The target is a DUF600 family protein from Alphaproteobacteria, with the sequence: MSEADPHLTIARQLAQAAPAGWQKLWTEGEVGDGYSDLLFAYASPDKDRNYFVPSYEQNETIHAELAKLRDRMQQQGRAKWKHFVFTLQPDGKFNLHVDYDD

Its site combines a β-strand available for backbone pairing with a nearby helix and the loop leading into it. The starting design is an 86-residue minibinder: NLDDAEVIIKGIRLLKDKKRLFLLVEVRSKERATLDEGAELIRREVEKRMGAKAIVKGISLPKEKTGELIIQEFLVEVEILPLSQQ

A model of the two together, with the target as the first chain:
Amino acid sequence: MSEADPHLTIARQLAQAAPAGWQKLWTEGEVGDGYSDLLFAYASPDKDRNYFVPSYEQNETIHAELAKLRDRMQQQGRAKWKHFVFTLQPDGKFNLHVDYDD
Amino acid sequence: NLDDAEVIIKGIRLLKDKKRLFLLVEVRSKERATLDEGAELIRREVEKRMGAKAIVKGISLPKEKTGELIIQEFLVEVEILPLSQQ
């Protein structure tokens, strides 16, 4: 297999990093010039929002793949992302939602 | 003294140089942590969760909320020393 889709890479890293029992899994934040700010969370039966932290390597990978997606969209003439939400369901469905608030 | 404290990493800023992180961290405890105690709690949690040795380079005064628990939210600068990937 050659290049993986960045969406698939992000989804795999999130699924590997998340604690057991999640019903919805996501990362959200901002990708800026020279940095990225992310949080990582999952929903469980008892609590809608539980923070977790991927390993350092998983963080580097997820940050890099999000930067790739942002860069590709900018190269296509799209506005810069202000805020994003990447969501993964247990059945493997994922979604990237992007806001352009500024 | 803060054995019951819960440490929640709520945000991770990865900088361009990749050696430094800024973390938004919430510490929940029955007792208020000093800056030194907060730094050590956070350092240990980073090492545990991220799988890498961590050095706290700076820590803010916390934003605090008091209720059944004292909640302190710190902004922390951490340097990560990578572990071997064997």

All structures and binding outcomes here are computed rather than measured. Initially, the binder's first strand pairs with target S36 and L38, while its first helix meets target V53 and Y56. Each trial alters the parent sequence, meaning the best design so far, and is compared with it.

## Trial 1: M50→Y

Within the binder's first helix, M50→Y greatly decreases predicted affinity. Methionine rests against target V53 and Y56 and shares a backbone hydrogen bond with Y56. The tyrosine variant cannot be placed reliably, perhaps because its rigid, hydroxyl-bearing ring fits poorly in a space suited to a flexible, nonpolar chain.

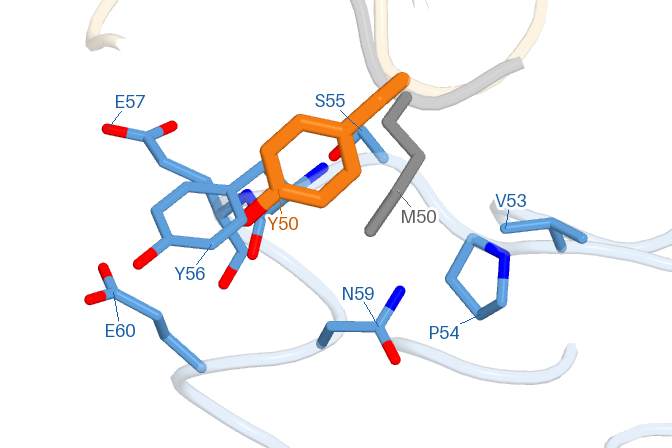
M50→Y is overlaid on the earlier pose near target V53 and Y56, with the old side chain gray, the new one orange and target residues blue. Each close-up shows one of several predicted models, with close polar atoms joined by dashes; the text follows the consensus of the predictions, so the two can differ.

## Trial 2: R13→N

Introducing R13→N in the first strand brings a steep decline in modelled binding. Arginine lies against target Y35 and forms a salt bridge with D37. Short, neutral asparagine probably cannot replace these interactions, and no dependable bound arrangement emerges.

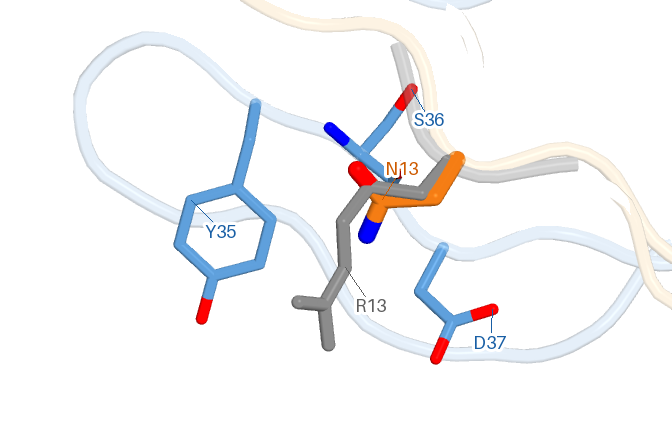
R13→N is shown beside target Y35, S36 and D37.

## Trial 3: I12→H + R13→V

I12→H + R13→V leaves the design a much weaker binder in the prediction, with an uncertain placement. The pair puts a polar ring where isoleucine meets target F40 and removes the charge facing target D37. Either strand change could be responsible.

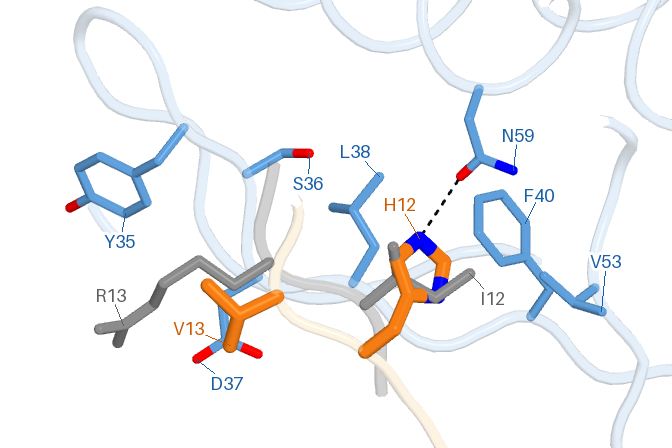
I12→H + R13→V is shown with target Y35, D37, L38 and F40.

## Trial 4: R13→E + K16→H

With R13→E + K16→H, the binder is predicted to underperform the parent sequence severely. No convincing complex forms, plausibly because glutamate repels target D37. The effect of replacing loop residue K16, whose backbone bonds to target G34, cannot be separated.

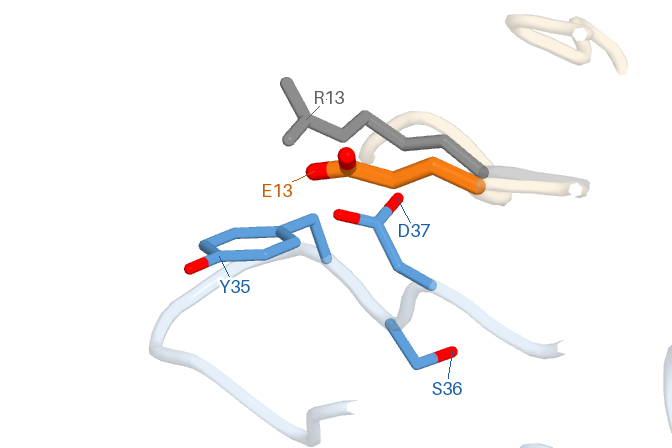
R13→E is overlaid on the earlier pose beside target Y35, S36 and D37.

## Trial 5: R49→Q + A52→R

The R49→Q + A52→R changes greatly increase computed affinity. In the first helix, glutamine keeps the contact with target V53 and adds a hydrogen bond to its backbone. Loop position 52, previously without a stable partner, now lies against target Y56 and forms a salt bridge with E57. Binder I12 also reaches target V53. The added charge pairing may help, although neither change is isolated. Both are carried forward.

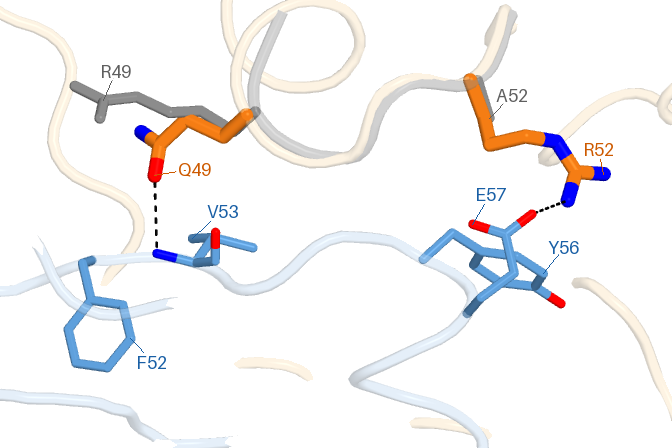
R49→Q + A52→R is shown with target V53, Y56 and E57.

## Trial 6: L21→A

Introducing L21→A in the second strand produces a large decline in predicted binding. Leucine only grazes target Y56, and alanine makes no lasting contact. However, binder I12 also loses target F40 and V53, and binder L14 loses target E60, suggesting that L21 supports the neighbouring strand.

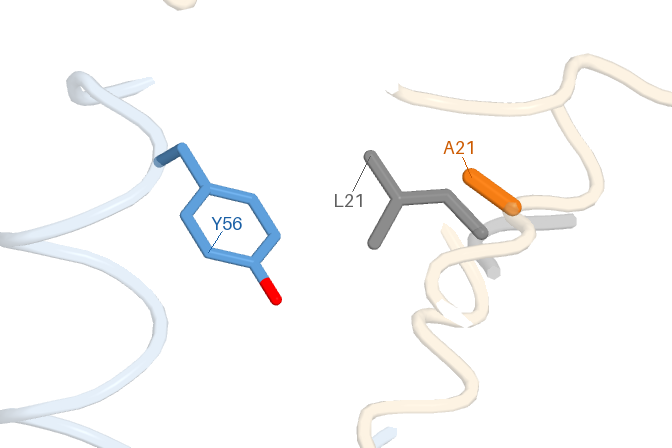
L21→A is shown near target Y56.

## Trial 7: I12→F + L21→K

I12→F + L21→K is expected to leave a far weaker binder. Its position on the target is unresolved. Phenylalanine may crowd the space isoleucine occupies by target F40 and V53, or the charged lysine may disturb the support attributed to L21.

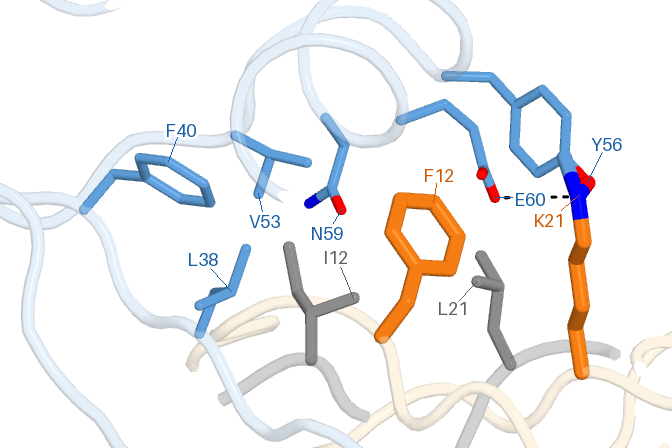
I12→F + L21→K is shown with target F40, V53 and Y56.

## Trial 8: K16→A + D17→G

With the loop changes K16→A + D17→G, the binder outperforms the parent sequence in modelled binding. Alanine keeps the backbone bond to target G34 while its packing shifts from G34 to H63. Aspartate had no consistent partner, whereas the glycine backbone bonds to target E60, and binder K19 now meets target Y56. A more pliable loop, without an acid near E60, may settle closer. Both changes are retained.

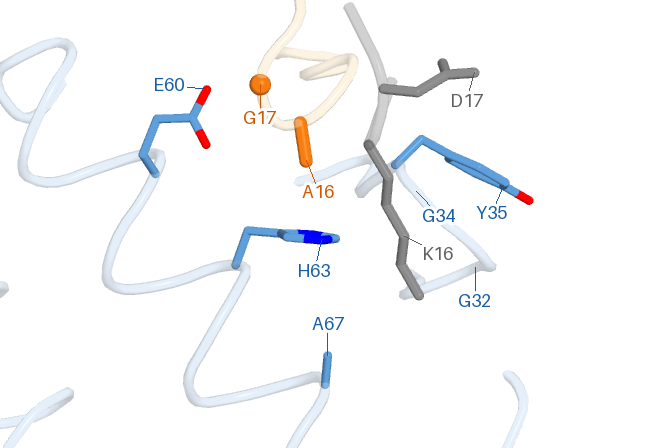
K16→A + D17→G is shown with target G34, E60 and H63.

## Trial 9: I12→L + L14→F

Within the first strand, I12→L + L14→F does not appreciably alter predicted affinity. Leucine preserves the contacts of I12, and both backbone bonds persist. Phenylalanine trades target E60 and H63 for Y56, while binder A16 gains packing against target G34 and binder G17 loses its bond to E60. These shifts may cancel, and the parent sequence stands.

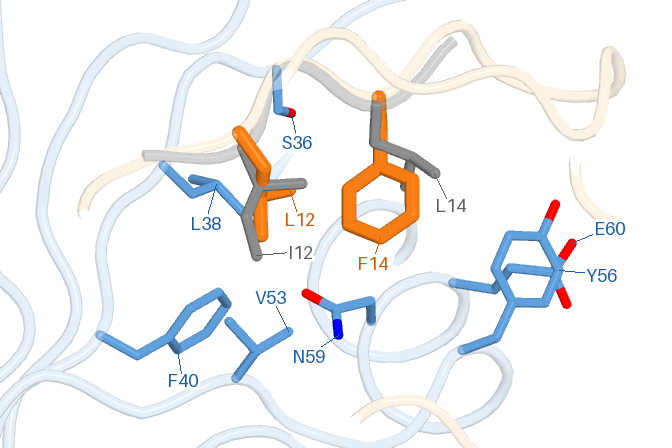
I12→L + L14→F is shown with target F40, V53, Y56 and N59.

## Trial 10: L21→F + M50→S

Introducing L21→F + M50→S causes a sharp fall in computed binding, with no trustworthy pose. Small, polar serine probably cannot cover target V53, Y56 and N59 as methionine does, and a larger ring at binder position 21 may also strain the sheet.

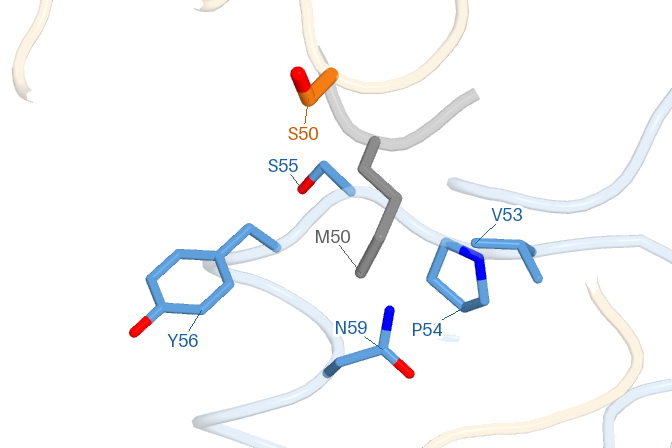
M50→S is shown with target V53, Y56 and N59.

## Trial 11: M50→F

M50→F leaves the design a weaker predicted binder. Phenylalanine retains the packing against target V53 and Y56 and the backbone bond, but loses N59, and binder Q49 no longer bonds to V53. The penalty is milder than for tyrosine, suggesting that the ring is awkward and the hydroxyl adds a further cost.

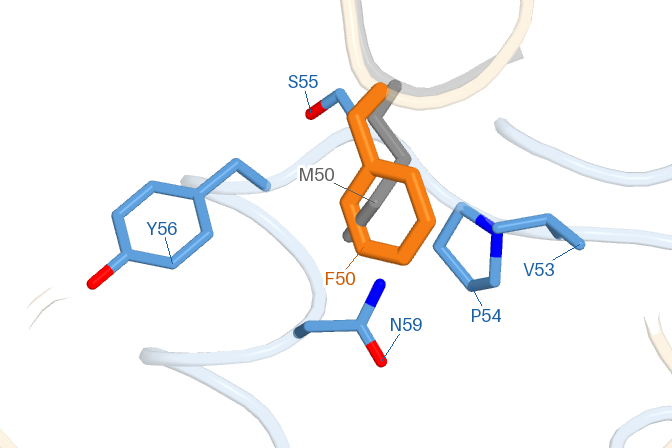
M50→F is shown beside target V53, Y56 and N59.

## Trial 12: A16→G + K18→E

With A16→G + K18→E, the binder is predicted to perform much like the parent sequence. Glycine keeps the bond to target G34 but loses contact with H63. Position 18 exchanges a marginal contact with target E60 for a backbone hydrogen bond to Y56. These loop changes may offset each other, and neither is kept.

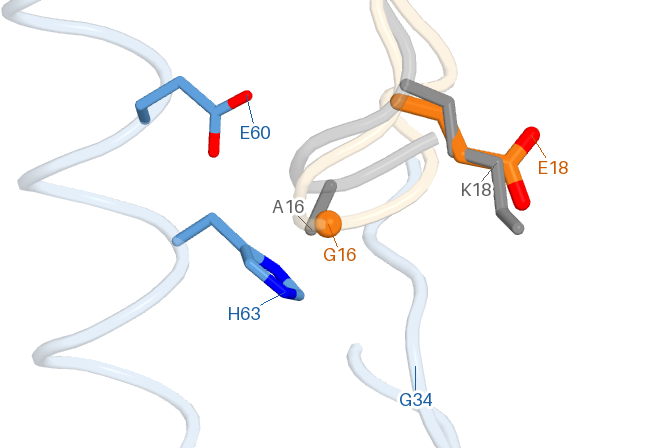
A16→G + K18→E is shown with target G34, E60 and H63.

## Trial 13: M50→V + R52→K

The M50→V + R52→K changes decrease modelled affinity substantially, and the bound geometry becomes uncertain. Valine is shorter than methionine and less suited to a helix. Lysine conserves the charge facing target E57 but lacks arginine's flat group for lying against Y56. Either difference could matter.

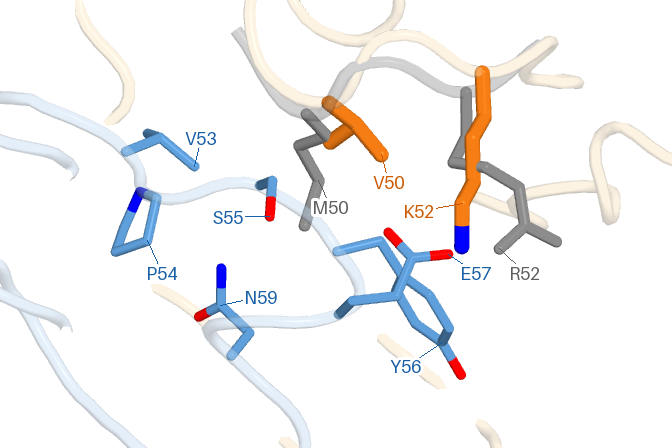
M50→V + R52→K is overlaid on the earlier pose near target V53, Y56 and E57.

## Trial 14: K19→G

Introducing K19→G brings an improvement in predicted binding. This loop position keeps its backbone bond to target Y56 but gives up packing there. Binder L14 now reaches Y56 and binder A16 touches target G34, although target V53 loses its contact with binder I12 and its hydrogen bond with Q49. Glycine may let the loop relax, but the contacts alone do not explain the gain. The change is carried forward.

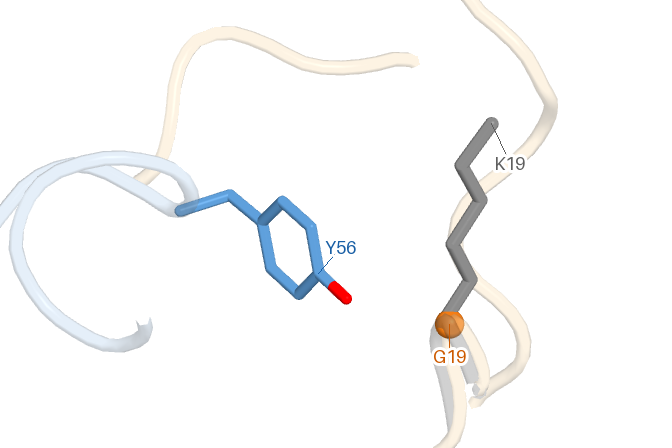
K19→G is shown beside target Y56.

## Trial 15: A16→K + R52→A

A16→K + R52→A leaves a weaker binder in the computation. Lysine adds a salt bridge to target E60, and the two interactions just lost at target V53 return. Alanine, however, forfeits target Y56 and E57, and binder L14 also loses Y56. This is consistent with a useful role for R52, without isolating it.

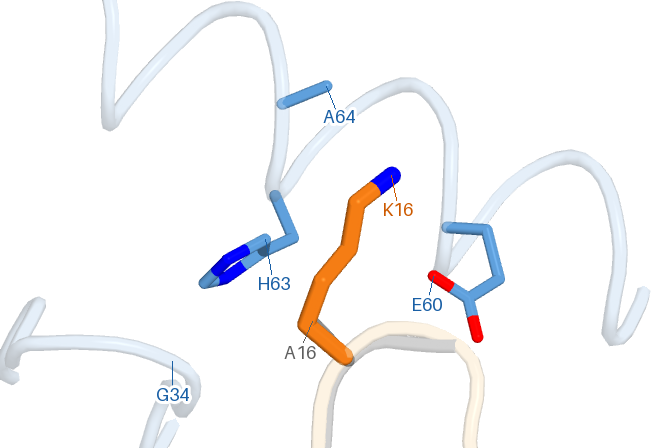
A16→K is shown with target G34, E60 and H63.

## Trial 16: L14→P + L83→A

With L14→P + L83→A, the binder is predicted to fall far below the parent sequence. Proline, which lacks an amide hydrogen, loses the strand's bond to target S36 and the contacts with Y56 and E60, keeping only H63. Binder A16 also detaches, despite new contacts at I12 and L21. Loop position 83 merely brushes target E57 before and after, so proline is the likelier cause.

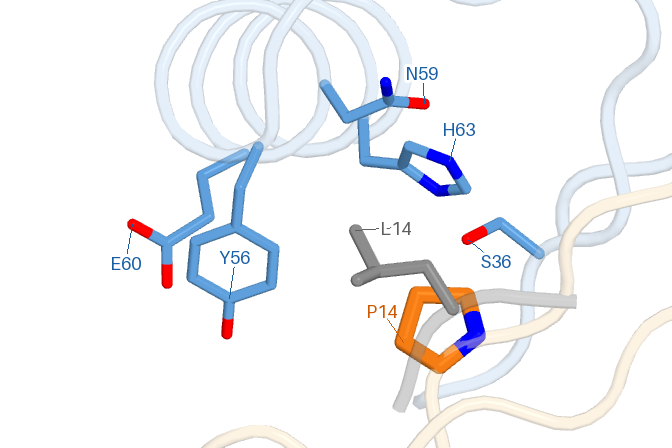
L14→P is shown with target S36, Y56, E60 and H63.

## The resulting design

The best design carries K16→A + D17→G + K19→G + R49→Q + A52→R and is predicted to bind far better than the start, with a confidently modelled interface: NLDDAEVIIKGIRLLAGKGRLFLLVEVRSKERATLDEGAELIRREVEKQMGRKAIVKGISLPKEKTGELIIQEFLVEVEILPLSQQ

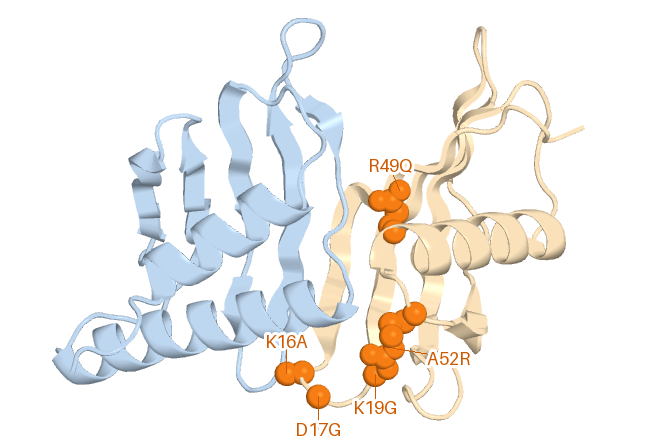
The final complex shows the target in pale blue and the binder in pale orange, with side chains that differ from the start as orange spheres.

The predictions favor a binder strand paired with target S36 and L38. It carries an aliphatic residue at position 12 against target F40, arginine at 13 opposite target D37, and a sizeable hydrophobic residue at 14, apparently supported by leucine at 21. Around target V53, Y56 and E57, they favor methionine at binder position 50, together with glutamine at 49 and arginine at 52. Small residues at 16, 17 and 19 suit a loop that engages mainly through its backbone.

The predictions argue against aromatic rings at 50, asparagine at 13 and alanine at 21. On the less direct evidence of paired changes, they also disfavor short side chains at 50, valine or an acid at 13, rings at 12, and proline within the pairing strand.